# Fitting a minibinder to a DUF4142 protein

A methionine sat on the surface of one target helix, its greasy, flexible side chain surrounded by a tyrosine, a serine and several charged residues. It marked the middle of the site addressed here by an 81-residue minibinder. The target was a DUF4142 domain-containing protein from Sphingobacterium. Nothing below was measured: every structure and every effect on binding was computed.

Target sequence: MKNTIIACFTFFILLLSCTDEQEIAYNEKVSSEFYSNKMRFEQVKEQLASGYFDNSGESKILKDVKNLEGKSELAVASGKDINSLLISETAKPYHTQLLLYLDKIQLYYALTGEYISNTDTAARSQLLDRVHKVGKDVEDLQNKCLESQILFLNKAGIQQEPLQAK

Starting binder: DDDDDDEFRRRFIEEEFEEFKALLRYVVDNNDGIDVDELEEKIDIFDRIAENADDDDDFDELIDLLGYLLAELDFILRRRR

The predicted pose of the binder on its target:
């Protein structure tokens, strides 16, 4: 009985001593997923702003819609990948913001696909307004993800400095 | 039309990669003792994939690598001080 208790206590101490590495590994993975999805969103936003979607033969529309569906599937996979990680109590608020962000990005792609597929001028104008509004929401959630990351790293005891000098 | 799609995606990715490399060079030049071996290895992998990139999977892999590179640089800066 005492040897079993000592062994369990020793094992528990070893697990506690690896806590920083767990939080660092968690942040590395979810930050990678965040930045990959951010770049995909920015690419689509730039395509939209540049008129890339405005030339609409039926073949191009189908290809562009399939590309948007592919990007949405990647956002879903990112959500599944980060949900498969060990998520500490400290990381839960940050984790929740990342999932909200990924969900909003999926909505942006779906609305953009509806926009480029629609041939009715009035409907296209309304869809474009919705795309822009959701795009703004994505950008707001980007900021919330970054703020939540800072709070997470602070609580985890990991030093913080922005990419740019103070 | 397909060539125009690939050109847009390739140019976007290349511009983002050049901006990342410029930021990394600035960080390395202005900070002592930063270990960038893993980043440089991933940069070499990026260059090899980019040289031969020709389909959606290749471009998606390049964006995933850029996401990793940006996350690692961000983490290095947050830990360095």
């Amino acid at each position: 009985m005492k040897n079993t208790i000592i062994a369990c206590f020793t094992f528990f101490i070893l697990l506690l001593s690896c806590t920083d590495e767990q939080e660092i590994a968690y942040n590395e993975k979810v930050s990678s997923e965040f930045y990959s999805n951010k770049m995909r969103f920015e690419q689509v936003k730039e395509q939209l702003a540049s008129g890339y979607f405005d030339n609409s033969g039926e073949s191009k529309i189908l290809k562009d819609v399939k590309n948007l569906e592919g990007k949405s599937e990647l956002a879903v996979a990112s959500g599944k990948d980060i949900n498969s990680l060990l998520i500490s109590e400290t990381a839960k608020p940050y984790h929740t913001q990342l999932l909200l962000y990924l969900d909003k990005i999926q909505l942006y792609y779906a609305l953009t696909g509806e926009y480029i597929s629609n041939t009715d001028t009035a409907a296209r104008s309304q869809l474009l307004d919705r795309v822009h509004k959701v795009g703004k929401d994505v950008e707001d959630l980007q900021n919330k993800c970054l703020e939540s990351q800072i709070l997470f790293l602070n609580k985890a005891g990991i030093q913080q400095e922005p990419l740019q000098a103070k | 039309d397909d060539d125009d799609d690939d050109e847009f995606r390739r140019r976007f990715i290349e511009e983002e990669f050049e901006e990342f490399k410029a930021l990394l060079r600035y960080v390395v030049d202005n900070n002592d003792g930063i270990d960038v071996d893993e980043l440089e290895e991933k940069i070499d992998i990026f260059d090899r994939i980019a040289e031969n990139a020709d389909d959606d999977d290749d471009f998606d892999e390049l964006i995933d690598l850029l996401g990793y590179l940006l996350a690692e640089l961000d983490f290095i800066l947050r830990r360095r001080r």

That methionine was the target's M39, and I63, L66 and L70 of the binder's third helix gathered around it. From the binder's first helix, F8 lay against target E46, Q47 and Y52, and F12 against E42 and Q43. Each design was made from, and compared with, the best one so far, called the reference.

## 1. L77T

Given L77T, the binder was predicted to hold the target about as well as before. Leucine, near the end of helix 3, had rested against target L163, and the smaller, more polar threonine did too. Binder Y26 also picked up target Q164 and A165. With no clear gain, the starting design remained the reference.

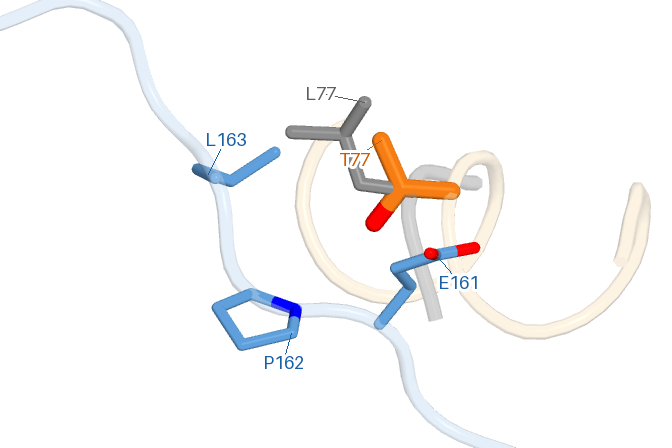
L77T beside target E161, P162 and L163, with the old side chain in gray, the new one in orange and target residues in blue. These views use one predicted model apiece and draw its polar contacts as dashes; the discussion ignores those that don't recur across predictions.

## 2. R78Y

Once R78Y was introduced, the predicted interaction strengthened greatly. The arginine in helix 3 had leaned on target Q160, with a hydrogen bond between their backbones. Tyrosine lost that bond but packed against L153, I158 and Q160, and it hydrogen-bonded to N154 and to the backbone at N154 and I158. A ring tipped with a hydroxyl probably suited this mix of hydrophobic side chains and polar groups. This design became the reference.

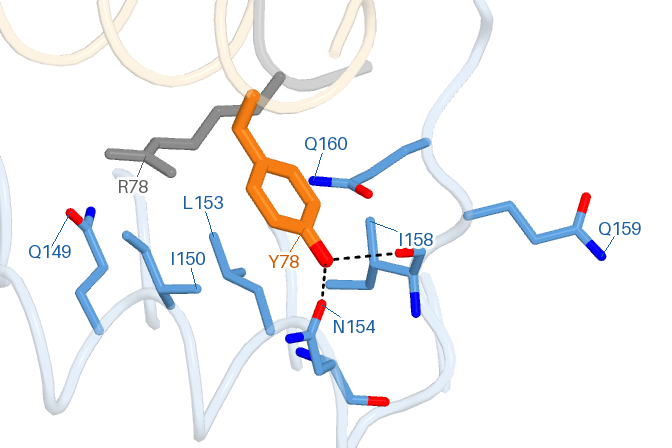
R78Y with target Q149, I150, L153, N154, I158, Q159 and Q160.

## 3. Y78I

In the Y78I variant, the modelled interaction was much weaker. Isoleucine still touched target L153 and Q160, but it lost I158 and all the tyrosine's hydrogen bonds. Being hydrophobic was apparently not enough here, although this swap could not separate the value of the ring from that of the hydroxyl. Y78 stayed.

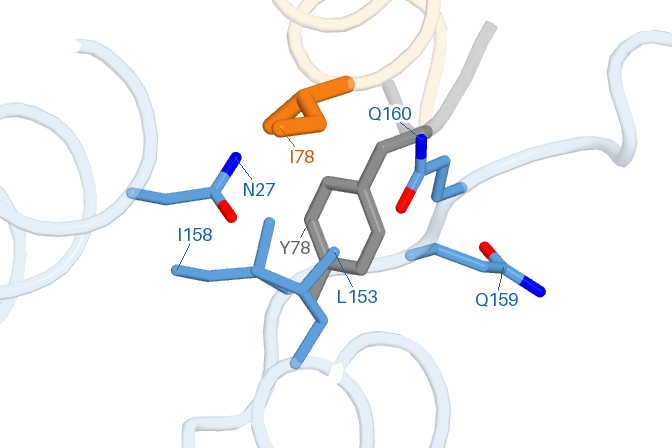
Y78I, with the old binder laid onto the new pose, near target N27, L153, I158, Q159 and Q160.

## 4. A71F

With A71F, the binder was expected to bind far worse. The alanine's methyl group, on helix 3, had fitted against target S31 and S32. Phenylalanine met N27 and S31 instead, the binder shifted, and its Y78 lost contact with target Q160. Most likely the helices ran too close together here to admit a ring, and A71 was kept.

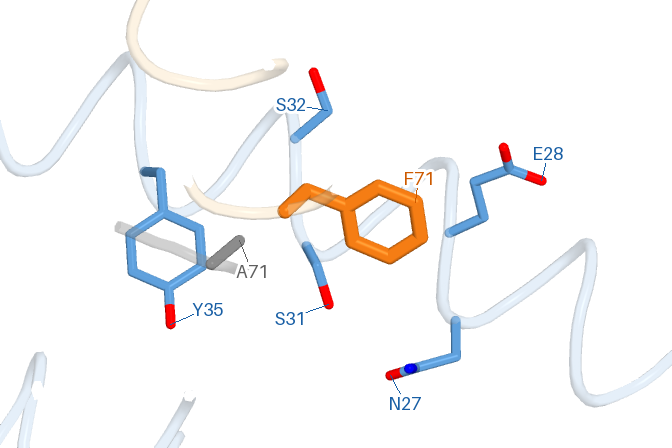
A71F facing target N27, E28, S31, S32 and Y35.

## 5. E16D

Once E16D was made, the computed interaction weakened sharply. In the reference, this helix 1 glutamate touched target M39 and sat near the similarly charged E42. The shorter aspartate kept the M39 contact and was no longer close to E42, while another like-charge pairing, binder E15 with target E46, also disappeared. Less repulsion would ordinarily help, so the contacts did not explain the loss. The mutation was dropped.

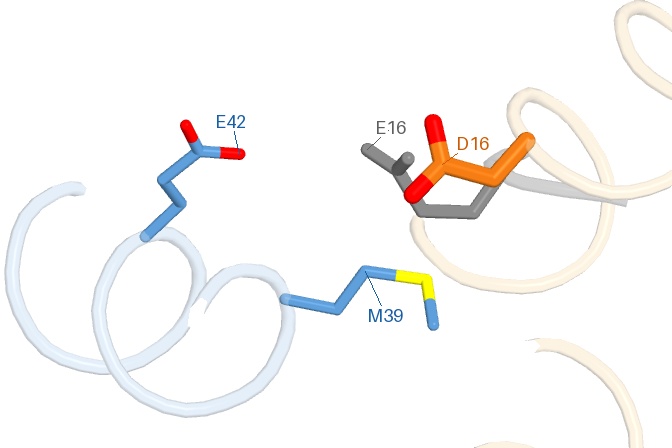
E16D next to target M39 and E42.

## 6. L70F

In the L70F variant, predicted binding was weakened. Leucine and phenylalanine both reached from helix 3 to target Y35 and M39, so no missing partner accounted for the difference. Perhaps the branched leucine matched this surface better than a larger, flat ring did. The reference kept L70.

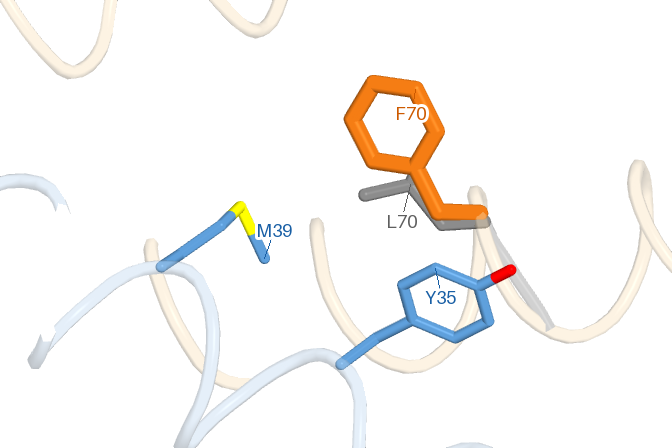
L70F against target Y35 and M39.

## 7. R11V+F12N+E72V

Given R11V+F12N+E72V, the binder was predicted to bind much as the reference did. Position 11 had no lasting contact with the target in either form. F12 had covered target M39, E42 and Q43, whereas asparagine only grazed Q43. On helix 3, E72V removed a negative charge near target E28 and left a valine that hardly reached it. Binder Y68 also gained a backbone hydrogen bond with target S32.

Lost packing and relieved repulsion may have cancelled out, but the individual effects could not be separated. None of these mutations was carried forward.

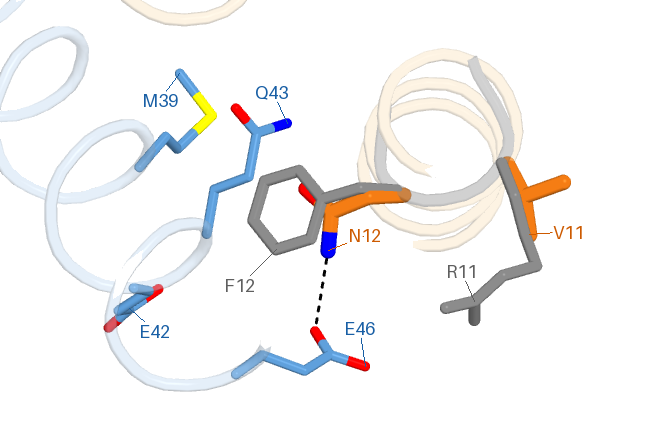
F12N and R11V with target M39, E42, Q43 and E46.

## 8. F12K

Once F12K was introduced, the modelled interaction weakened. Lysine formed salt bridges with target E42 and E46, and binder D60 gained one with target R40. However, the phenylalanine's packing against M39 and Q43 was gone, leaving only that against E42. Surface salt bridges compete with water, and these may not have repaid the loss of the ring. F12 remained.

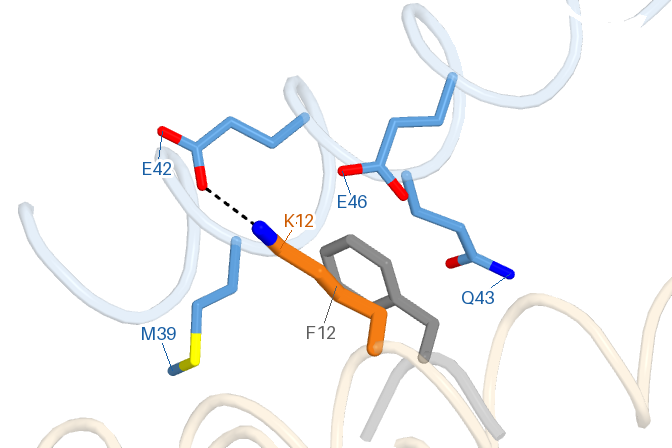
F12K alongside target M39, E42, Q43 and E46.

## 9. D32V

In the D32V variant, predicted binding was essentially preserved. This binder loop residue traded contact with target K166 for contact with Q164, and binder E72 was no longer close to target E28. The edge of the interface, by the target's tail, seemed to accept either a charged or a hydrophobic side chain. The reference was unchanged.

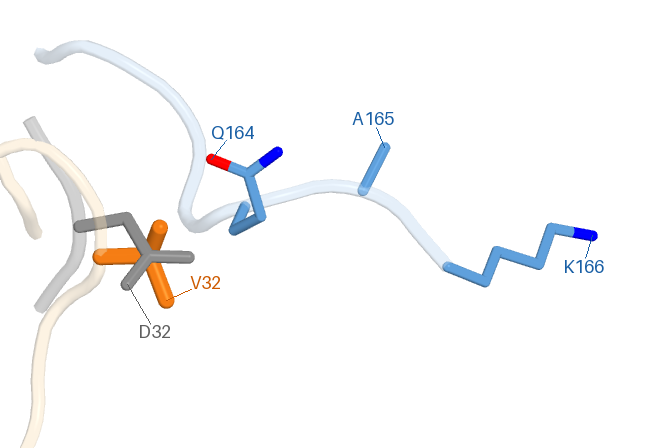
D32V near target Q164, A165 and K166.

## 10. L66Q

With L66Q, the binder was expected to hold the target far less well. Glutamine still reached from helix 3 to target M39, as leucine had, and the only change elsewhere was that binder E15 moved clear of target E46. The likely cost was chemical: an amide pressed against methionine gives up water without finding a good hydrogen-bond partner. L66 was retained.

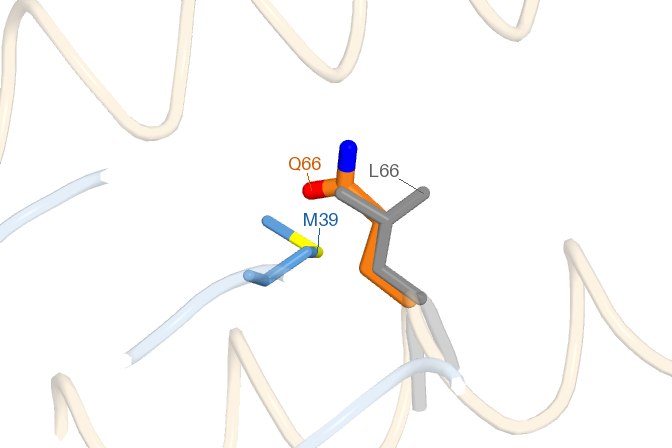
L66Q beside target M39.

## 11. G67M

Once G67M was in place, the computed interaction became much weaker. Glycine, on helix 3, had only brushed target S32, Y35, S36 and M39. Methionine packed against M39, but with the binder in a different pose. Having no side chain probably let G67 bring the helices close, so its sparse contacts need not have meant spare room. The glycine stayed.

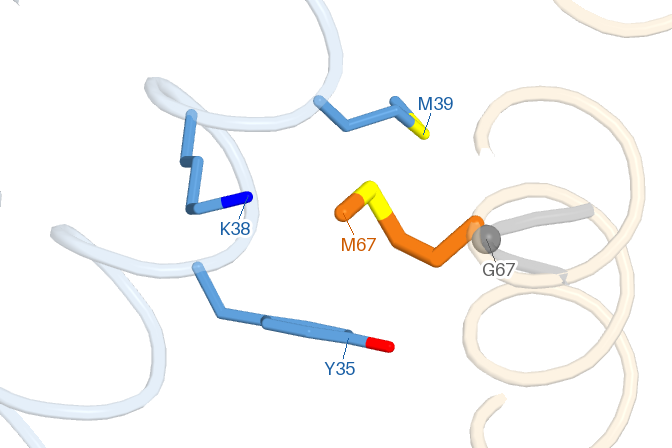
G67M, with the old binder overlaid on the new pose, near target Y35, K38 and M39.

## 12. R9K

In the R9K variant, the predicted interaction was strengthened. The helix 1 arginine had made only glancing contact with target Q43, and lysine was similarly light on Q43, Q47, Y52 and N67. The clearer change lay on helix 3, where binder D60 gained a salt bridge and a backbone hydrogen bond with target R40. The benefit may have been indirect, though the same salt bridge had appeared with F12K without rescuing it. K9 joined Y78 in the reference.

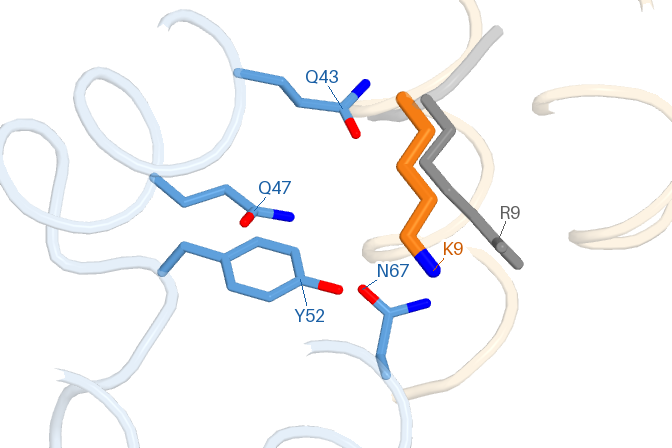
R9K among target Q43, Q47, Y52 and N67.

## 13. E16K

Given E16K, the binder was predicted to bind worse. Lysine kept the contact with target M39 and replaced the like-charge pairing at E42 with salt bridges to E42 and E46. But the binder shifted: its I63 came away from target S36 and M39, and its D2 lost a salt bridge with target K63. Better local charge matching seemed to come at the expense of the wider fit, and E16 was kept.

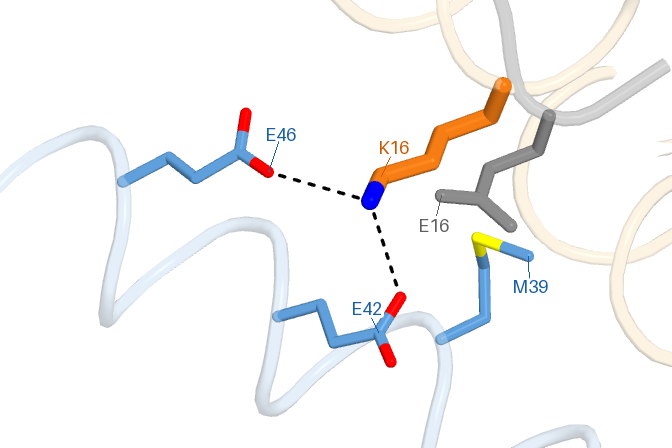
E16K with target M39, E42 and E46.

## 14. R10L+D74N+R80L

Once R10L+D74N+R80L was introduced, the modelled interaction strengthened. Position 10 made no consistent target contact before or after. On helix 3, N74 kept the aspartate's packing and hydrogen bond with target Y35 and added a hydrogen bond to Q149, plausibly because an amide can donate as well as accept. Position 80 exchanged a salt bridge with target E161 for hydrophobic contact with L163.

In helix 1, K9 settled against target Q43 with a backbone hydrogen bond and F12 reached target E46, while F12 and E16 both left target M39. Binder D60 lost its backbone hydrogen bond with target R40. No single mutation could take the credit, and all three entered the reference.

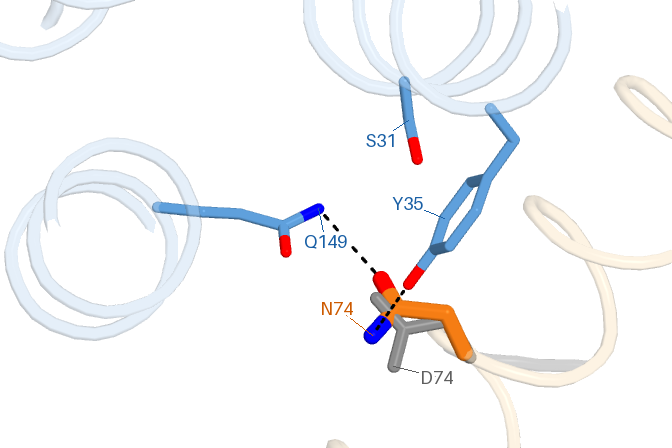
D74N near target S31, Y35 and Q149.

## 15. D5Y

In the D5Y variant, predicted binding stayed about the same. The helix 1 aspartate had touched target Y52 and paired with K60, while lying near the target's acidic D64. Tyrosine spread across target Q47, Y52, K60, I61 and D64, hydrogen-bonding to the last.

Nearby salt bridges rearranged: binder D6 took over target K60 and binder K9 paired with target D64, but binder D2 lost target K63. Other contacts came and went farther along the interface. The tyrosine's broader footprint brought no clear net benefit, so D5 stayed.

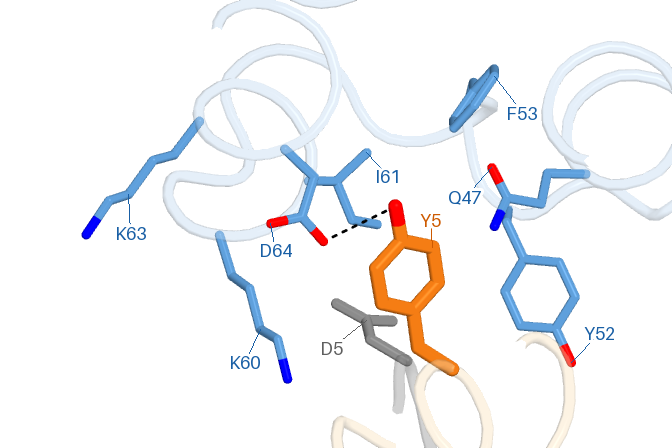
D5Y with target Q47, Y52, F53, K60, I61, K63 and D64.

## The best design and what this target wants

The best design was design 14, which carried R9K+R10L+D74N+R78Y+R80L relative to the start. It was predicted to bind far better than the starting binder, and its interface was modelled with confidence.

Final binder: DDDDDDEFKLRFIEEEFEEFKALLRYVVDNNDGIDVDELEEKIDIFDRIAENADDDDDFDELIDLLGYLLAELNFILYRLR

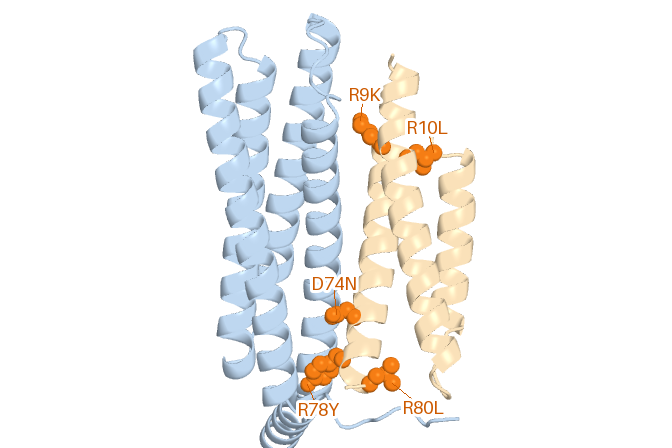
The whole final complex, with the target in pale blue, the binder in pale orange and the side chains that differ from the start as orange spheres.

The predictions favored a helix lying close along target S31 to R40. Aliphatic side chains at binder I63, L66 and L70 covered target M39, with tiny residues at binder 67 and 71 where the helices met. Bulk at 67 or 71 and a polar amide at 66 were the clearest things to avoid in this core, and a ring at 70 also hurt.

Farther along, they favored tyrosine at binder 78, which in the final model packed against target L153 and hydrogen-bonded around N154. Arginine and isoleucine both fell far short of it. N74, facing target Y35 and Q149, and L80, against target L163, were supported only as a set with L10.

On helix 1, the predictions preferred lysine to arginine at 9, phenylalanine to lysine at 12, and glutamate to either aspartate or lysine at 16. Binder F8, and the salt bridges from binder D60 and D64 to target R40, belonged to the final interface but were never tested directly, while positions 5, 32 and 77 tolerated the substitutions tried. Lysines placed against target E42 and E46 formed salt bridges yet lowered predicted binding, which suggested preserving the close fit before trying to match charges.